# Replacements in a minibinder against a STAS/SEC14 domain protein

The target was a STAS/SEC14 domain-containing protein from Sphingobium phenoxybenzoativorans, possibly a single domain of it. Its site comprised the N-terminal segment, largely a beta strand, and one face of a neighbouring helix.

Target sequence: MTWKFSVDWDPDQLLIMVRCQGLWTMQDTEDFEAGVLNLLDLYQIKRFDMMVDLGLGLTQTAEVAARLMAVDEQFMKRGLRRRAAYSQSAMVRAQVTRLISGKEESRIFPEEETARQWLLAMRRSGVAPAELAHP

Starting design, a 92-residue minibinder: MLKLSSTLSPGYVRVRIIAYLKDEPDKPKEEDLDVPSGDTIAEAIRLLLPGKRVVRMSFEVSDDGDYRIVVLDVKYENGKTWRYEIVEERLR

Predicted starting complex, target first:
Amino acid sequence: MTWKFSVDWDPDQLLIMVRCQGLWTMQDTEDFEAGVLNLLDLYQIKRFDMMVDLGLGLTQTAEVAARLMAVDEQFMKRGLRRRAAYSQSAMVRAQVTRLISGKEESRIFPEEETARQWLLAMRRSGVAPAELAHP
Amino acid sequence: MLKLSSTLSPGYVRVRIIAYLKDEPDKPKEEDLDVPSGDTIAEAIRLLLPGKRVVRMSFEVSDDGDYRIVVLDVKYENGKTWRYEIVEERLR
Repeated sequence: MTWKFSVDWDPDQLLIMVRCQGLWTMQDTEDFEAGVLNLLDLYQIKRFDMMVDLGLGLTQTAEVAARLMAVDEQFMKRGLRRRAAYSQSAMVRAQVTRLISGKEESRIFPEEETARQWLLAMRRSGVAPAELAHP
Repeated sequence: MLKLSSTLSPGYVRVRIIAYLKDEPDKPKEEDLDVPSGDTIAEAIRLLLPGKRVVRMSFEVSDDGDYRIVVLDVKYENGKTWRYEIVEERLR
């Protein structure tokens, strides 16, 4: 029995932590999407950040990578603000960099702490979006 | 053998749910549920948690070809963490 992914929701930080292992099938990818969307529905989550631990992940097939891009579009529609992934694997980082090219809401880092600090910094610089600002 | 088995509805799969407090794992509760195939994780989550005051939730999916297992950890407002093991046997 080999685990494929885990999802952890932290409502205090409005953060979904995702951990991935190995090579995913299309079924794994669809289960991941369904699980996260159901979590968003269950708690009526309207806005959230995401961290993605890719330390045990592998570069994915082109089919799975393309499906994950469609999954990201769904998460953006449902309130995903920023996504910070991390992996010490240069190969994994190279694949992710190509996939997120031109998307300023997503970044890939070598380490968890750097990813976490980036999300926190983006929240501080975003203190005055129109919804949260007052005159 | 003459023992009757329950019949699955078309388009459904049977999952076994094993639920226990993480600090009392020797007192599990077990039940079977029939859920729509192809969406078993989402349906199991929806059936287990309605109306509950949950502070935190995580889930992990595992697969070995014969079984697909979801481990769902749920922390409630009373500070207790329940673990639900949702086991789907693959049909052959």

The binder paired its third strand with the target's strand and laid its first helix against the target's helix. All structures and binding effects came from a computer model, not from measurement. Each round replaced one or more binder residues and was compared with the reference, the best design up to that point.

## The ends of the paired strand

Round 1 changed arginine 56 to leucine. The arginine formed salt bridges with the target's Asp8 and Asp10 and also lay against Asp10. The replacement was predicted to weaken binding, and the variant could not be placed reliably on the target. Leucine probably had nothing to offer two carboxylates.

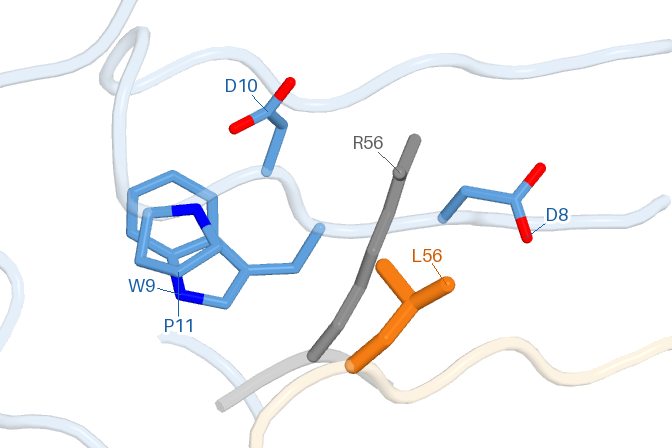
Binder arginine 56 to leucine near the target's Asp8, Trp9 and Asp10, with the old side chain gray, the new one orange and target residues blue. Only one of the repeated predictions is pictured each time, with dashes for its possible hydrogen bonds; the description keeps to bonds found in a majority of the models.

Round 2 changed the same salt-bridging residue, arginine 56, to methionine. This was a poorer predicted binder, again without a well-defined complex. Methionine is long and flexible like arginine, so reach without positive charge seemed insufficient.

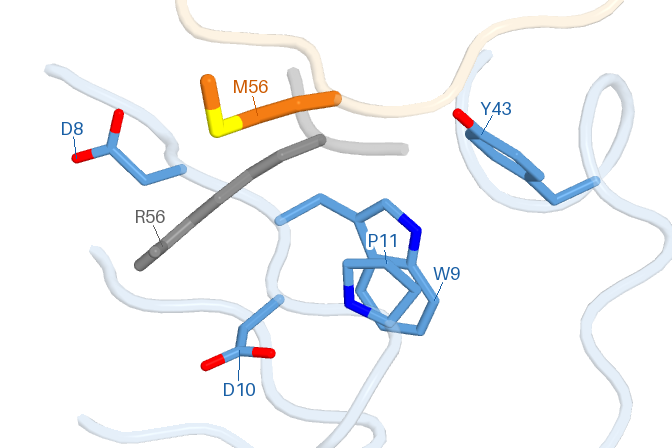
Binder arginine 56 to methionine, with the target's Asp8, Trp9, Asp10 and Tyr43.

Round 3 changed aspartate 64 to glutamate at the strand's other end, where the aspartate touched the target's Met1. Predicted binding was improved, and the variant became the reference. Glu64 still touched Met1, while the binder's Ile69 no longer did. The extra methylene may have suited the methionine, but the contacts did not clearly explain the gain.

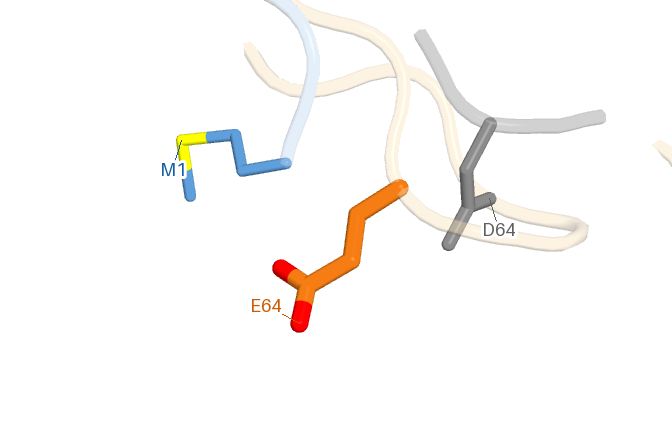
Binder aspartate 64 to glutamate beside the target's Met1.

Round 4 changed aspartate 63 to proline. The aspartate made a backbone hydrogen bond with the target's Thr2 and sat near the like-charged target residue Asp28. Predicted binding was sharply reduced, and no dependable pose emerged. Proline lacks an amide hydrogen and constrains the backbone, so disturbed strand pairing probably outweighed any relief of charge repulsion.

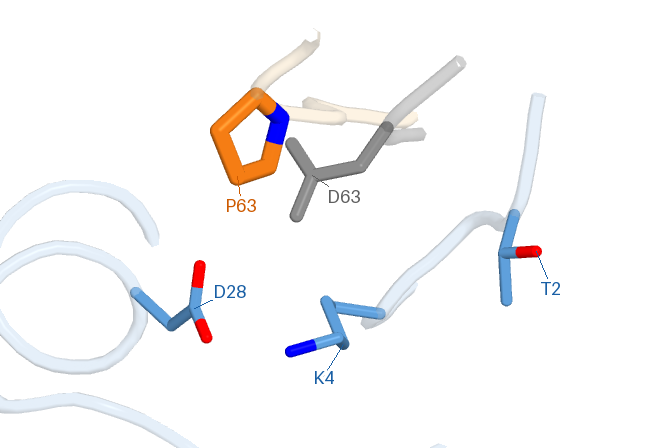
Binder aspartate 63 to proline, with the target's Thr2, Lys4 and Asp28.

## The binder's helix and the strand beside it

Round 5 changed leucine 49 to tryptophan in the binder's helix, where the leucine rested on the target's Leu42. Predicted binding was essentially unchanged, and the reference stayed. Trp49 rested on the same residue, suggesting room for a larger hydrophobic group but no reward for it.

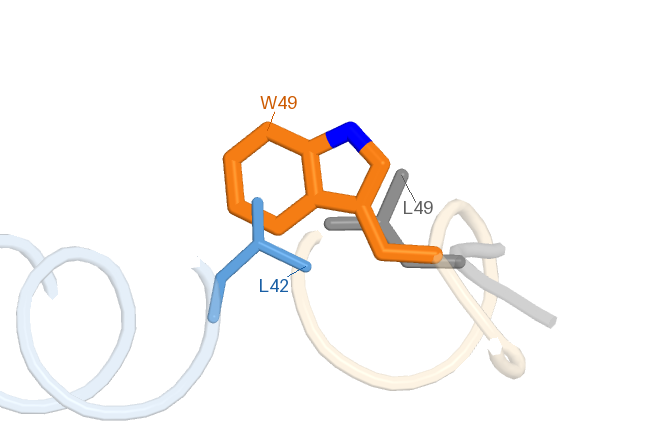
Binder leucine 49 to tryptophan beside the target's Leu42.

Round 6 combined isoleucine 41 to tyrosine, arginine 56 to glutamate and aspartate 63 to asparagine. Ile41 touched the target's Asp31, and Asp63 paired with its Thr2. Arg56 now bridged to the target's Asp8, touched Asp10 and hydrogen-bonded to the Trp9 backbone. The trio was predicted to weaken binding greatly, and its placement was uncertain. A glutamate facing two aspartates was a plausible cause, although the three effects could not be separated.

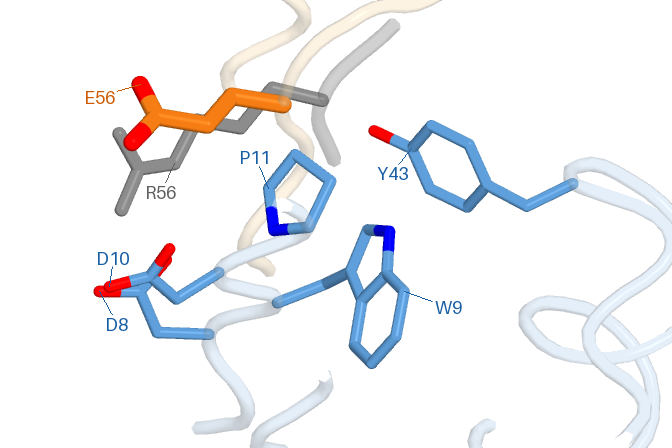
Binder arginine 56 to glutamate, with the target's Asp8, Trp9, Asp10 and Tyr43.

Round 7 combined alanine 42 to leucine, arginine 56 to glutamine and phenylalanine 59 to leucine. The alanine grazed the target's Ala34 and Asn38, and the arginine held its Asp8. The phenylalanine packed against the target's Phe5, Val7 and Gly35, sharing backbone hydrogen bonding with Val7. This was a much poorer predicted binder, with no trustworthy pose. Lost charge, lost aromatic packing and added bulk could each have contributed.

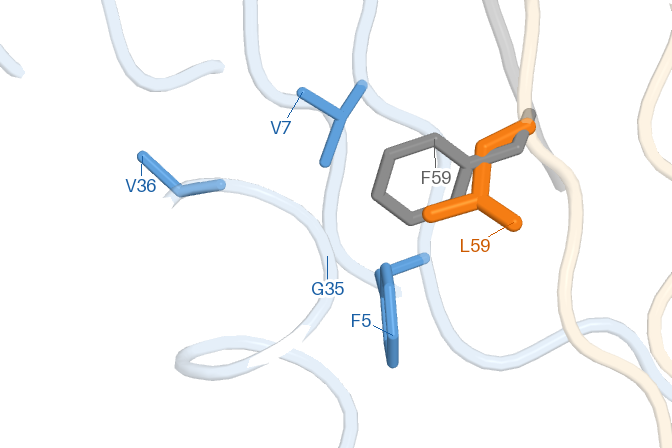
Binder phenylalanine 59 to leucine among the target's Phe5, Val7, Gly35 and Val36.

Round 8 changed isoleucine 41, which lay against the target's Asp31, to leucine. Predicted binding stayed about level, so the isoleucine remained. Leu41 touched the target's Gly35 instead, apparently trading one contact for another of similar worth.

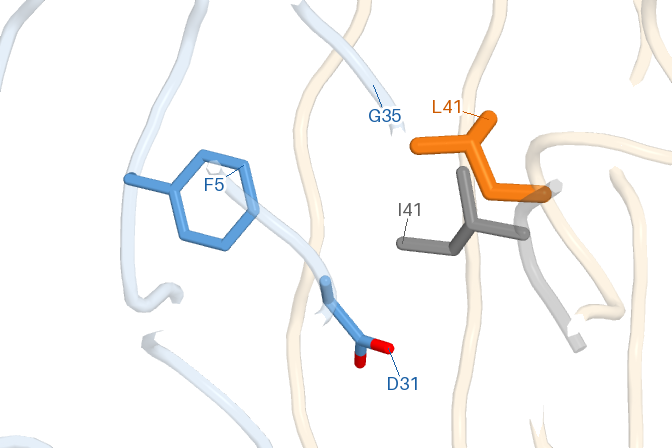
Binder isoleucine 41 to leucine, with the target's Phe5, Asp31 and Gly35.

Round 9 changed phenylalanine 59 to valine. The ring reached from the target's strand, at Phe5 and Val7, to its helix at Gly35. The replacement was predicted to diminish binding severely, and the complex was poorly defined. Valine suits beta strands but was probably too short to fill the space over the glycine.

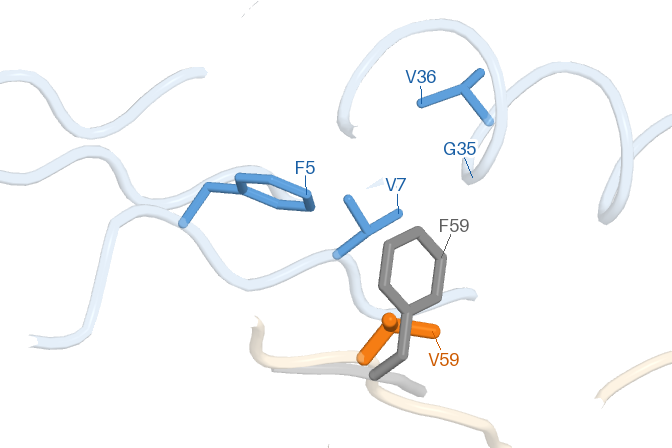
Binder phenylalanine 59 to valine among the target's Phe5, Val7, Gly35 and Val36.

Round 10 changed phenylalanine 59 to threonine, within the same cluster of target residues. Predicted binding was greatly reduced, and again no reliable pose was found. Threonine is about valine's size and adds a hydroxyl, so both results suggested a need for a large nonpolar side chain.

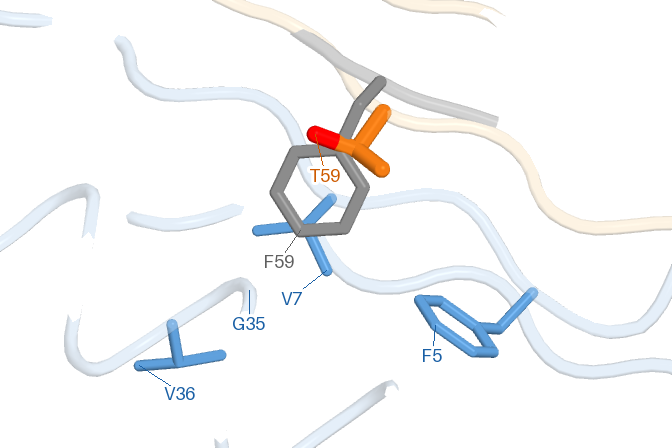
Binder phenylalanine 59 to threonine among the target's Phe5, Val7, Gly35 and Val36.

Round 11 changed isoleucine 41 to valine, shortening the side chain that met the target's Asp31. This was predicted to strengthen binding and was carried forward. Val41 kept that contact, and the binder's Ile45 gained one with the target's Gly35. Removing one carbon may have let the helices settle together, which the equal-sized leucine would not have done.

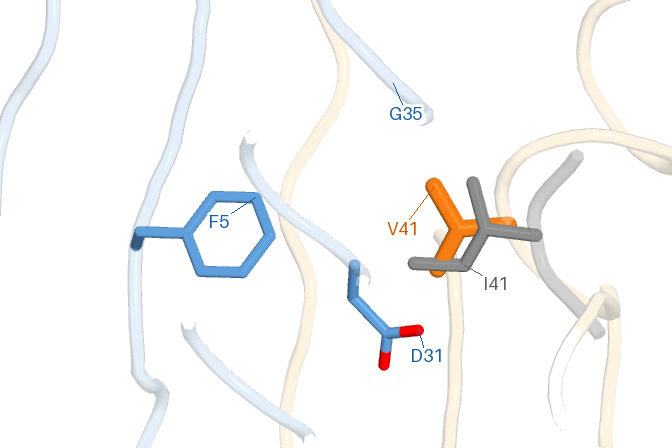
Binder isoleucine 41 to valine, with the target's Phe5, Asp31 and Gly35.

## Across the strand and helix faces

Round 12 changed serine 62 to glycine. The serine lay against the target's Trp3. The replacement was predicted to boost binding substantially and gave a new reference. Gly62 only brushed the target's Met1, Thr2, Trp3 and Lys4, so added contact did not explain the gain. Perhaps losing the side chain eased crowding or let the backbone pair more comfortably.

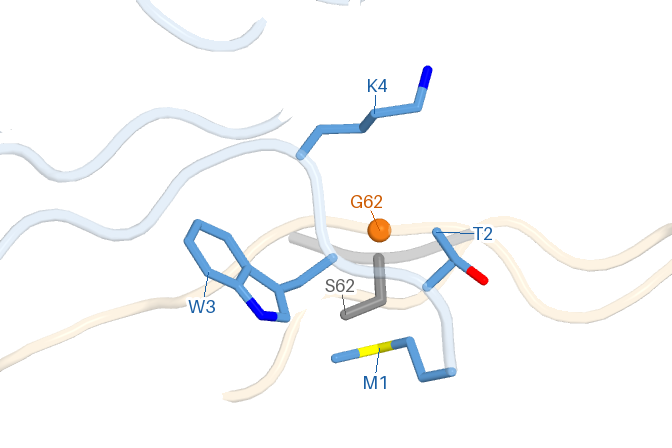
Binder serine 62 to glycine beside the target's Met1, Thr2, Trp3 and Lys4.

Round 13 changed methionine 57 to glutamine. The methionine made a backbone hydrogen bond with the target's Trp9 and packed against its Leu39. The variant was a far poorer predicted binder and could not be positioned with confidence. A polar amide probably fitted badly against this hydrophobic surface.

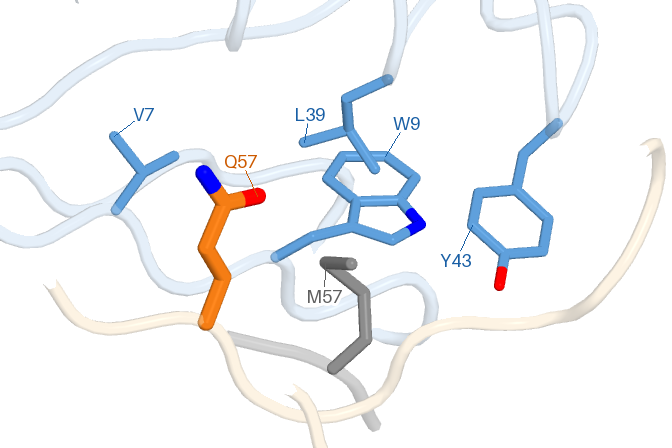
Binder methionine 57 to glutamine, laid onto the earlier design's pose, with the target's Val7, Trp9, Leu39 and Tyr43.

Round 14 changed isoleucine 45, which rested on the target's Asn38, to glutamine. Predicted binding was markedly reduced. Gln45 only skimmed the target's Gly35, Asn38, Leu39 and Leu42, although the binder's Ala42 gained a backbone hydrogen bond to Asn38. That bond seemingly could not make up for lost nonpolar packing between the helices.

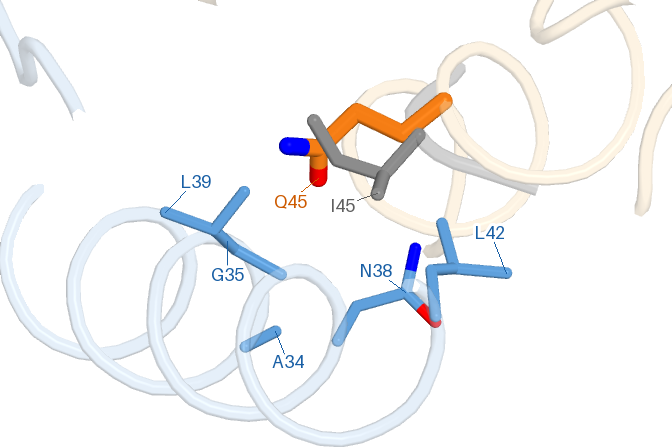
Binder isoleucine 45 to glutamine, with the target's Gly35, Asn38, Leu39 and Leu42.

Round 15 combined isoleucine 69 to valine, asparagine 78 to aspartate and threonine 81 to lysine. Ile69 was by then touching the target's Met1 again, while the other two had no consistent target contact. The result was a better predicted binder, and all three replacements entered the reference. Val69 still touched Met1, and Asp78 and Lys81 made no lasting contact either. The contacts did not explain the gain, and no single replacement could be credited.

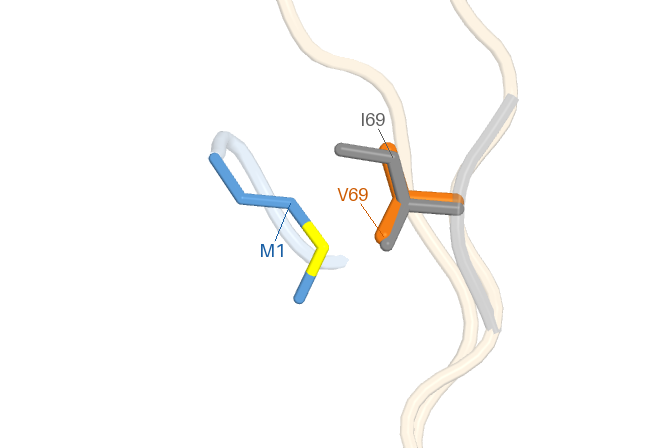
Binder isoleucine 69 to valine beside the target's Met1.

Round 16 changed methionine 57 to glutamine in this newer reference. The methionine paired with the target's Trp9, packed against its Leu39 and Tyr43, and hydrogen-bonded to Tyr43 through the backbone. The replacement was again predicted to weaken binding greatly. Gln57 kept the Trp9 pairing and both touched and hydrogen-bonded to Tyr43, but it lost Leu39, and the binder's Ile45 lost the target's Asn38. As in round 13, hydrophobic contact with Leu39 appeared to matter.

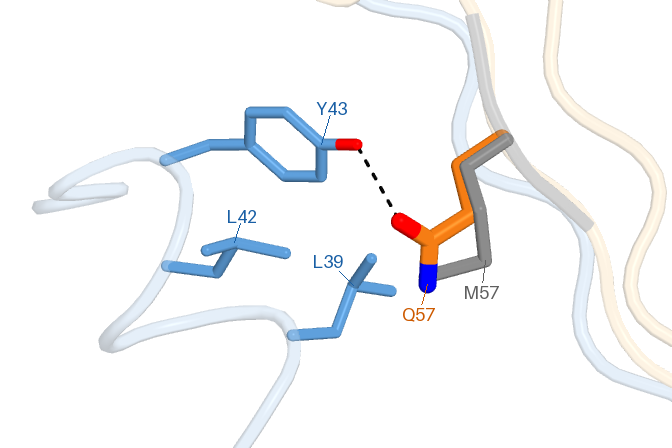
Binder methionine 57 to glutamine, with the target's Leu39, Leu42 and Tyr43.

Round 17 combined alanine 42 to glycine, leucine 49 to isoleucine and glutamate 64 to phenylalanine. The alanine lightly touched the target's Ala34 and Asn38, the leucine met its Leu42, and the glutamate its Met1. Predicted binding was heavily reduced. Gly42 just grazed Asn38, Ile49 had no stable target contact, and Phe64 moved onto the target's Trp3. The binder's Val71 also reached Trp3, while its Glu60 and Val69 lost Met1. The lost Leu42 contact, the rearrangement around Met1 and a helix loosened by glycine were all possible causes.

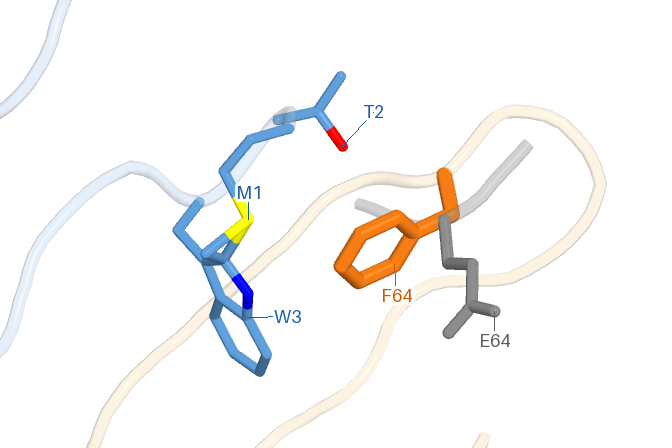
Binder glutamate 64 to phenylalanine, with the target's Met1, Thr2 and Trp3.

Round 18 changed valine 41, in contact with the target's Asp31, back to isoleucine. This was predicted to diminish binding strongly. Ile41 still touched Asp31, and the binder's Ala42 gained contact with the target's Asn38. However, the binder's Ile45 and Leu48 lost the target's Gly35 and Leu42, respectively. This mirrored round 11 and supported the inference that one extra carbon shifted the helix packing.

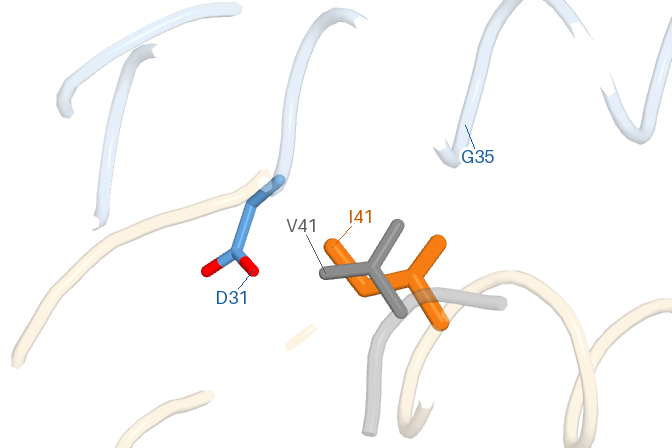
Binder valine 41 to isoleucine, with the target's Asp31 and Gly35.

## What the target wanted from a binder

The best design overall came from round 15. It was a far better predicted binder than the start, with a confidently modelled interface, and carried Val41, Gly62, Glu64, Val69, Asp78 and Lys81.

Final design: MLKLSSTLSPGYVRVRIIAYLKDEPDKPKEEDLDVPSGDTVAEAIRLLLPGKRVVRMSFEVGDEGDYRVVVLDVKYEDGKKWRYEIVEERLR

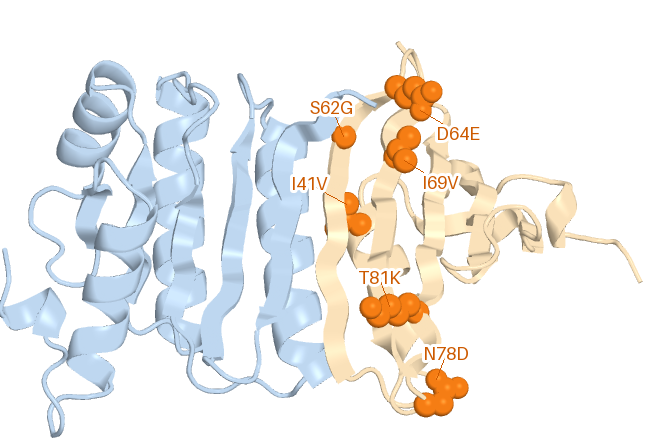
The whole final complex, with the target pale blue, the binder pale orange and the side chains that differ from the start as orange spheres.

The predictions favored continuous strand pairing, from binder positions 57, 59, 61 and 63 to the target's Trp9, Val7, Phe5, Lys4 and Thr2. Along that strand, they favored a positive Arg56 at the target's Asp8, a hydrophobic Met57 at its Leu39 and Tyr43, and the large Phe59 between its Phe5, Val7 and Gly35. Glycine was preferred to serine at binder position 62, and glutamate to aspartate at 64. The binder's Arg68 formed salt bridges with the target's Asp28 and Asp31 but was never varied.

On the binder's helix, the predictions favored a compact valine at 41, a nonpolar isoleucine at 45, and leucine or tryptophan at 49 against the target's Leu42. They argued against removing the binder's charge at 56, putting glutamine at 45 or 57, shrinking the side chain at 59, enlarging the valine at 41, or breaking the strand with proline at 63.